The target is the bacterial small ribosomal subunit protein uS17.

Target sequence: MSENIENTETVAKATQRHRRQLTGEVVSKVPKSKTAVVKVTRTYLHPQYRKYVRRSKKYMTHDENDTTEVGDIIVIEECRPVSKRKRWRLRSIVRKNI

Starting nanobody, numbered sequentially along the chain: QVQLVESGGGLVQAGGSLRLACIASGRDGSLYAMAWFRQAPGKEREFVAAIRWDDGKTYYGESVKGRFTISRDNAKNTVYLQMNRLKPEDTAVYFCAAAESDPEDYRAEILYDFWGQGTQVTVSS

All structures here are computed, and every statement about binding rests on a prediction for the modelled interface, not on a measurement.

## Candidate 1: positions 32 and 110

The binder changes from Y to Q at position 32, in CDR1, and from I to T at position 110, in CDR3. Y32 only grazes the target's R55, while I110 rests on its V30, V37 and M60.

The pair is predicted to weaken binding. Q32 finds no stable partner, and T110 reaches only V30. A small polar residue probably covers this hydrophobic patch poorly, though Q32 may share the blame.

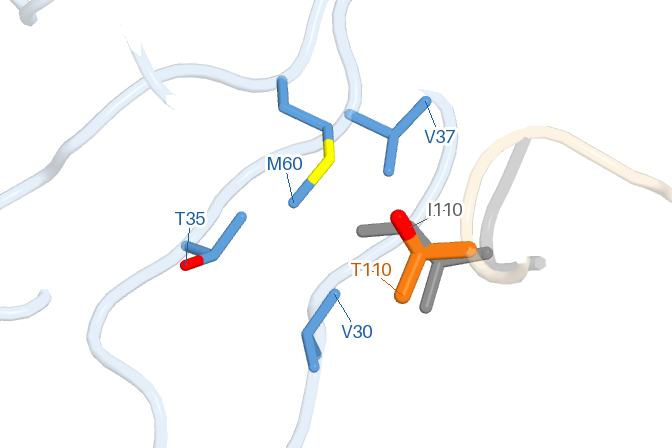
I to T at position 110 near V30, V37 and M60, with the old side chain gray, the new one orange and target residues blue. The close-ups each come from a single predicted structure, whose polar contacts are dashed; some don't hold up in repeat predictions, and the text doesn't count them.

## Candidate 2: positions 102 and 113

Both mutations are in CDR3, like all that follow: D to K at position 102 and D to E at position 113. D102 hydrogen-bonds backbone to backbone with the target's S56 and K58 and leans on K57. D113 forms a salt bridge with K58.

Predicted binding weakens sharply, and no reliable complex emerges. A lysine beside the target's lysines could be repelled, but the longer acid at 113 may also fit badly.

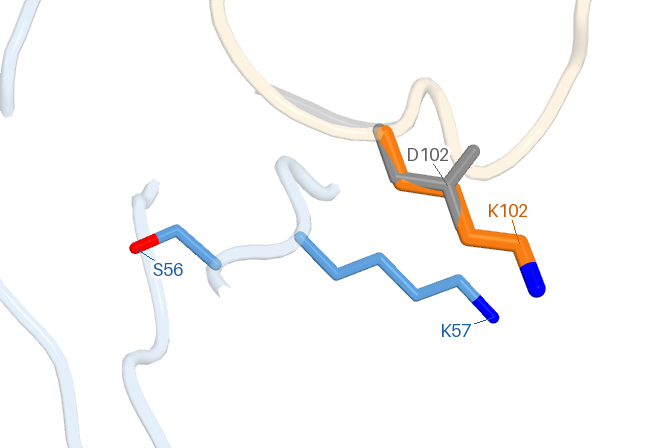
D to K at position 102, beside the target's S56 and K57.

## Candidate 3: positions 102 and 104

Next come D to E at position 102 and E to D at position 104. D102 lies along the target's S56 to K58. E104 touches K57 and Y59, bonds to the K58 backbone and W88, and pairs with R87.

Predicted binding is essentially unchanged, so the starting design remains the running best. Both acids keep their charge and backbone bonds, which may be why, although D104 no longer reaches K57.

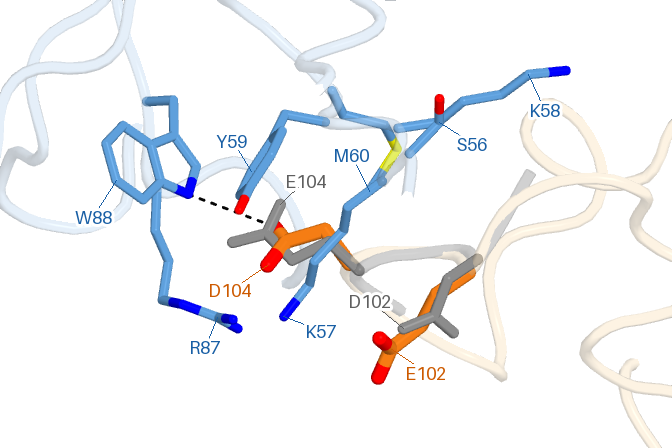
D to E at position 102 and E to D at position 104, with the target's S56 to M60, R87 and W88.

## Candidate 4: positions 101 and 107

This candidate has S to Y at position 101 and R to Q at position 107. S101 sits against the target's S56 and K58, and R107 lies against its R85, positive charge beside positive charge.

The combination is predicted to strengthen binding and becomes the running best. Y101 extends its reach to K39, and Q107 hydrogen-bonds to R85. An aromatic ring can lie along the hydrocarbon part of a lysine, and glutamine removes a repulsion, so either mutation could be helping.

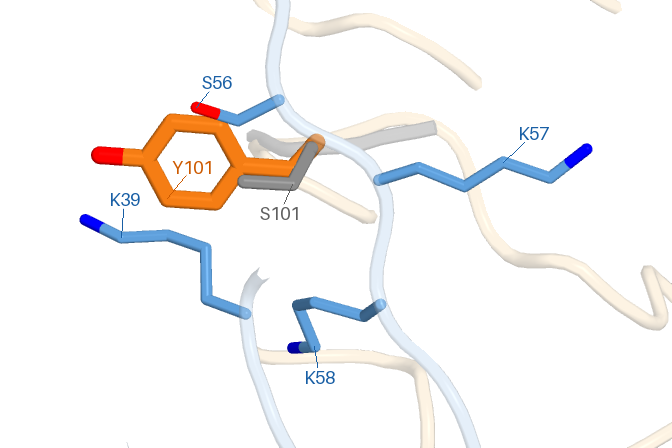
S to Y at position 101, among the target's K39, S56, K57 and K58.

## Candidate 5: position 113

The mutation is D to G at position 113, where the aspartate pairs with the target's K58.

This is predicted to weaken binding severely, leaving no trustworthy pose. Glycine cannot form the salt bridge and may also loosen the loop.

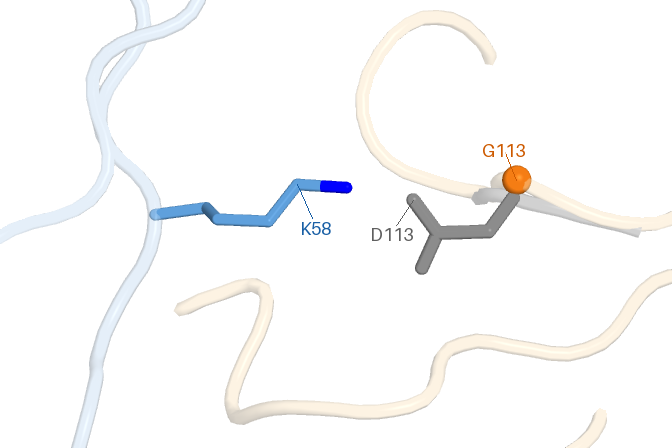
D to G at position 113 near the target's K58, with the variant laid onto the earlier design's pose.

## Candidate 6: position 110

Here the change is I to Q at position 110, whose isoleucine covers the target's V30, V37 and M60.

A large loss of binding is predicted. Q110 still meets V30 and M60 but misses V37, and the binder's D105 stops packing against the target's R85. Placing a polar amide on a greasy surface is a plausible cost.

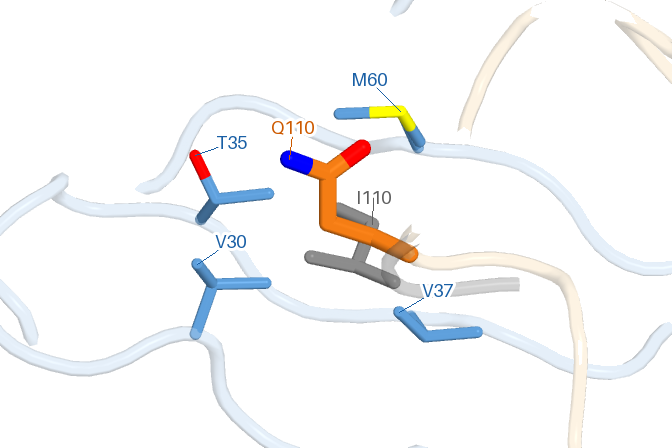
I to Q at position 110, facing the target's V30, V37 and M60.

## Candidate 7: position 102

D to E at position 102 now appears alone. In the running best, D102 touches the target's K57 and bonds to the K58 backbone.

It is predicted to strengthen binding, and the glutamate is carried forward with Y101 and Q107. E102 adds a salt bridge to K57 and regains the backbone bond to S56, perhaps because the extra carbon eases its reach. In candidate 3, D104 or the different background may have masked this benefit.

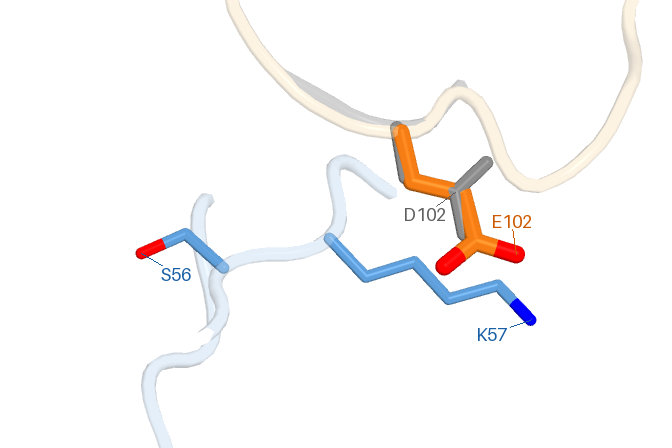
D to E at position 102, next to the target's S56 and K57.

## Candidate 8: positions 101 and 105

The mutations are Y to R at position 101 and D to S at position 105. Y101 rests on the target's K39, S56 and K58, while D105 forms a salt bridge with its R85.

Together they are predicted to weaken binding greatly, and the model cannot place the nanobody with confidence. Adding a positive charge and removing a negative one both seem ill suited to this basic surface.

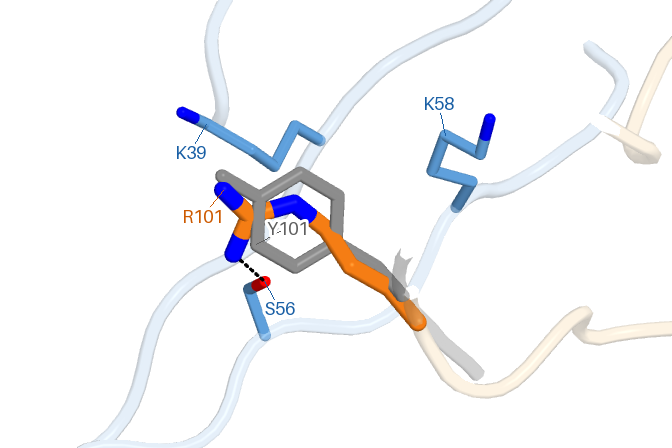
Y to R at position 101, with the target's K39, S56 and K58.

## Candidate 9: positions 101 and 111

This pair is Y to H at position 101 and L to V at position 111. Y101 contacts the target's K39, S56 and K58. L111 nestles among V37, K58 and M60, and its backbone bonds to K58.

Binding is predicted to be much weaker, with no dependable pose. Both replacements are smaller and might leave gaps, but their effects cannot be separated.

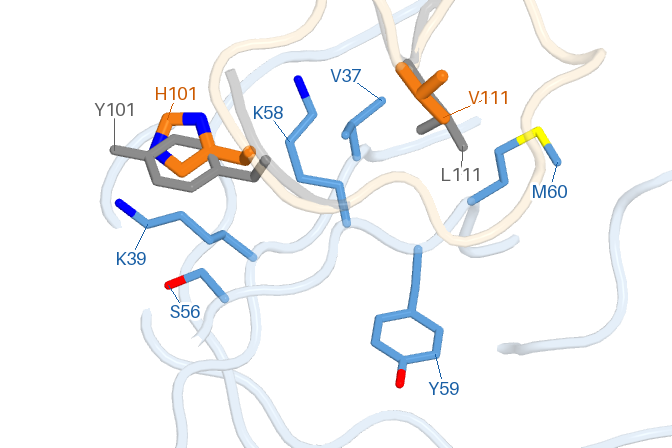
Y to H at position 101 and L to V at position 111 near the target's V37, K39, K58 and M60, laid onto the earlier design's pose.

## Candidate 10: positions 107 and 110

Now the binder takes Q to D at position 107 and I to L at position 110. Q107 hydrogen-bonds to the target's R85, and I110 lies on V30, V37 and M60.

Predicted binding holds about level, and neither mutation is kept. L110 retains V30 and M60. D107 gains a salt bridge to R85 while the binder's D105 loses its own, so the acids may simply trade roles.

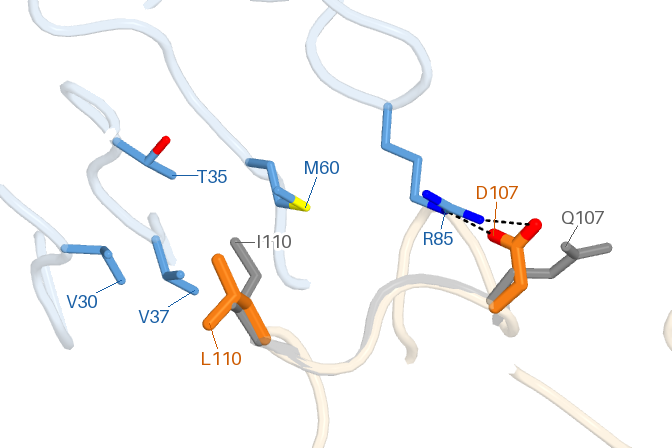
Q to D at position 107 and I to L at position 110, with the target's R85, V30, V37 and M60.

## Candidate 11: position 110

I to L at position 110 is tested by itself, again over the target's V30, V37 and M60.

The prediction shows no real change, so isoleucine stays. Leucine gives up V37 just as glutamine does, which suggests that hydrophobic cover of V30 and M60 matters more than that contact.

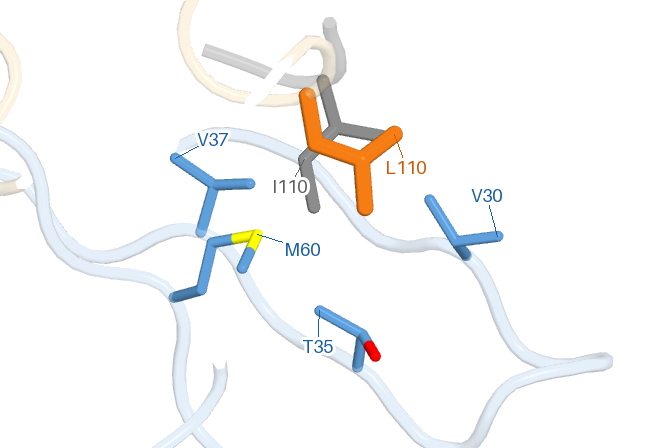
I to L at position 110, against the target's V30, V37 and M60.

## Candidate 12: position 111

The single mutation is L to T at position 111, where leucine fits against the target's V37, K58 and M60.

It is predicted to weaken binding drastically, and no credible arrangement is found. Threonine, like the valine in candidate 9, is short and branches near the backbone, so it probably cannot fill leucine's space.

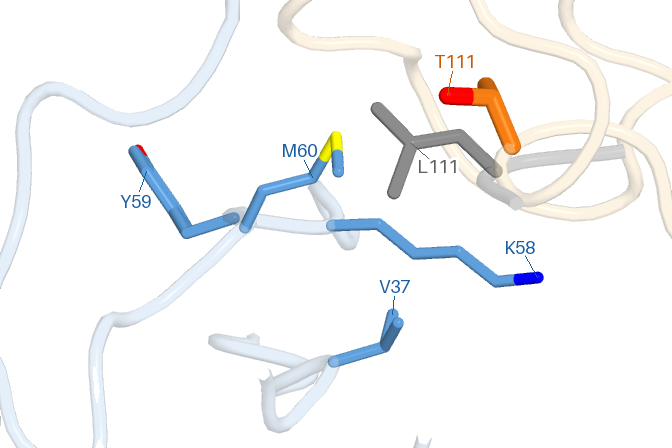
L to T at position 111, with the target's V37, K58, Y59 and M60.

## Candidate 13: position 101

This time it is Y to W at position 101, whose ring lies on the target's K39, S56 and K58.

Weaker binding is predicted. W101 touches the same residues, but the neighboring E102 loses its backbone bond to the target's S56. The bulkier ring may nudge the loop, although the contacts alone do not establish a cause.

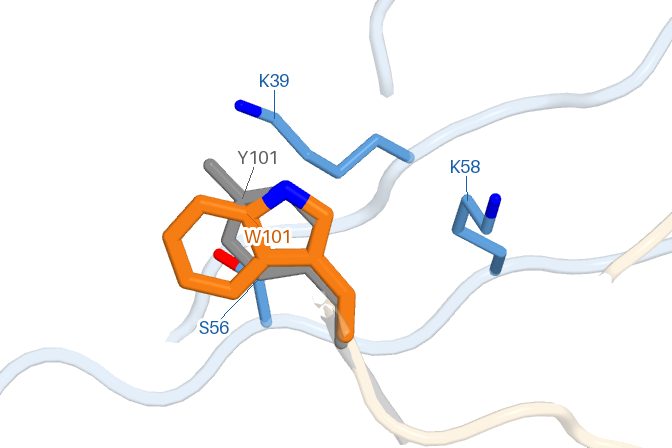
Y to W at position 101, beside the target's K39, S56 and K58.

## Candidate 14: position 101

Y to R at position 101 returns without a second mutation, replacing the ring that meets the target's K39, S56 and K58.

Predicted binding falls steeply. R101 hydrogen-bonds to S56 and still touches K58, but it brings a positive charge close to K39. That repulsion likely outweighs the new bond, and this mutation alone could account for candidate 8.

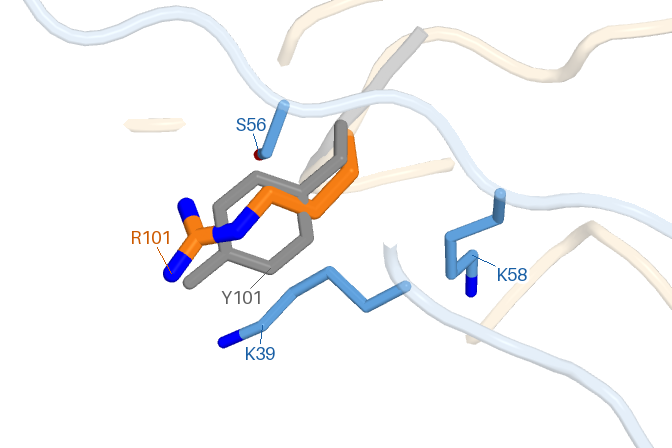
Y to R at position 101, near the target's K39, S56 and K58.

## Candidate 15: positions 104 and 105

The changes are E to Y at position 104 and D to I at position 105. E104 touches the target's Y59 and hydrogen-bonds to W88 and the backbones of K58 and M60. D105 pairs with R85.

They are predicted to weaken binding heavily, with no convincing pose left. Stripping adjacent acids from a loop facing lysines and arginines is the likely cause, though neither is tested alone.

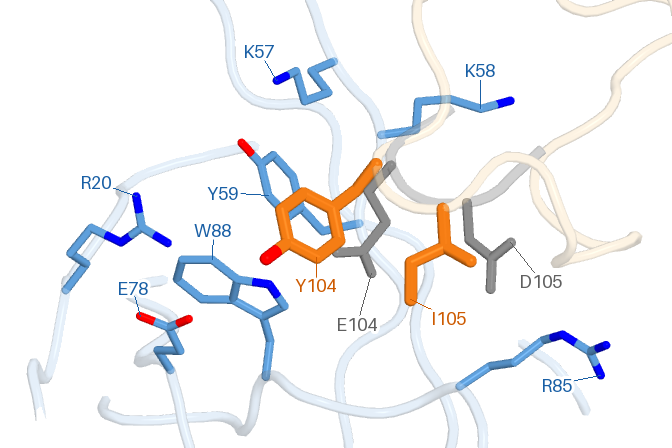
E to Y at position 104 and D to I at position 105, with target residues including K58, Y59, R85 and W88.

## Candidate 16: positions 101 and 110

This candidate combines Y to F at position 101 with I to H at position 110. Y101 lies on the target's K39, S56 and K58, and I110 on its V30, V37 and M60.

Binding is predicted to stay much the same, and the running best stands. F101 keeps tyrosine's partners, suggesting that the hydroxyl is dispensable. H110 touches V30 and M60, and its flat ring may cover them better than glutamine does. E102's bond to the target's S56 disappears here too, so that loss alone is unlikely to explain candidate 13.

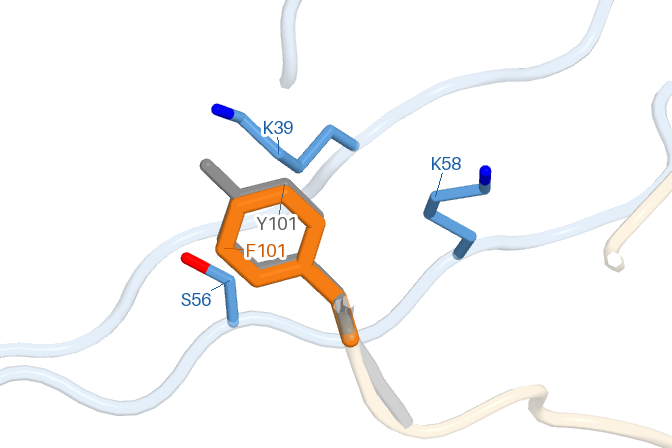
Y to F at position 101, with the target's K39, S56 and K58.

## Candidate 17: positions 102 and 105

The mutations are E to D at position 102 and D to L at position 105. E102 bonds to the target's backbone at S56 and K58 and pairs with K57, while D105 pairs with R85.

A major weakening of binding is predicted. D102 keeps all of glutamate's contacts, but L105 can only lean on R85, and the binder's Q107 loses touch with that arginine. This points toward position 105, although candidate 7 suggests that the shorter acid at 102 also costs something.

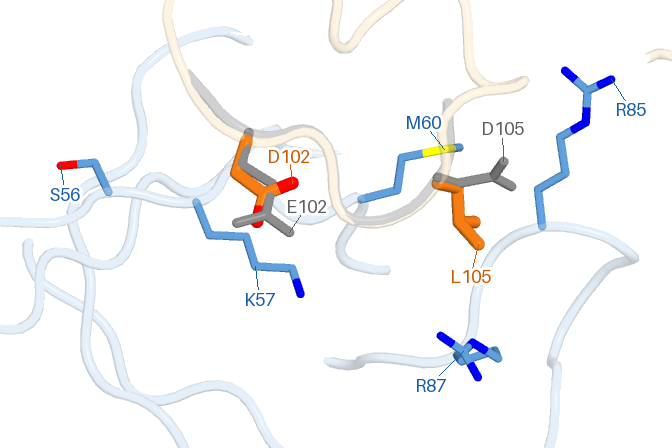
E to D at position 102 and D to L at position 105, with target residues including S56, K57 and R85.

## What the predictions favor

The best design overall is candidate 7, with S to Y at position 101, D to E at position 102 and R to Q at position 107. It is predicted to bind far more strongly than the starting nanobody, with a confidently modelled interface.

Final sequence: QVQLVESGGGLVQAGGSLRLACIASGRDGSLYAMAWFRQAPGKEREFVAAIRWDDGKTYYGESVKGRFTISRDNAKNTVYLQMNRLKPEDTAVYFCAAAEYEPEDYQAEILYDFWGQGTQVTVSS

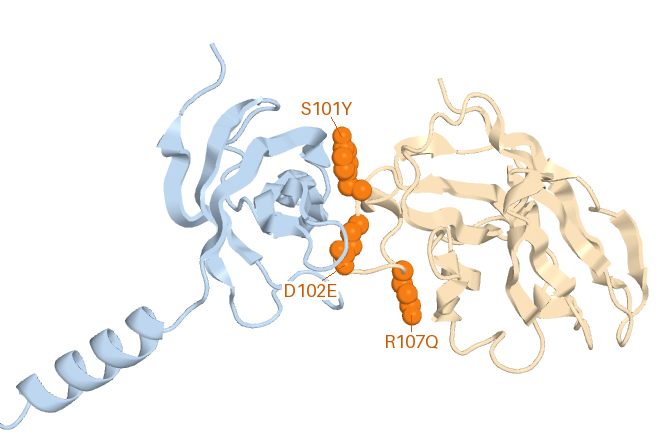
The whole final complex, with the target pale blue, the binder pale orange and the side chains that differ from the start as orange spheres.

The predictions favor an acidic CDR3 that pairs its backbone with the target's strand at S56 to K58. On the binder, that means glutamate at 102 for K57, an acid at 104 near W88, aspartate at 105 for R85 and aspartate at 113 for K58. The evidence for 104 and 105 comes only from paired mutations. Position 107, also facing R85, accommodates glutamine or aspartate.

They also favor close nonpolar packing. Position 101 suits tyrosine, and probably phenylalanine, against the target's K39 and K58. Leucine is preferred at 111, among V37, K58 and M60. Position 110 is more forgiving, taking isoleucine, leucine or, alongside F101, histidine over V30 and M60.

On this computed evidence, avoid positive charge near the target's lysines, removal of the loop's acids, tryptophan at 101, glutamine and possibly threonine at 110, and short branched side chains at 111.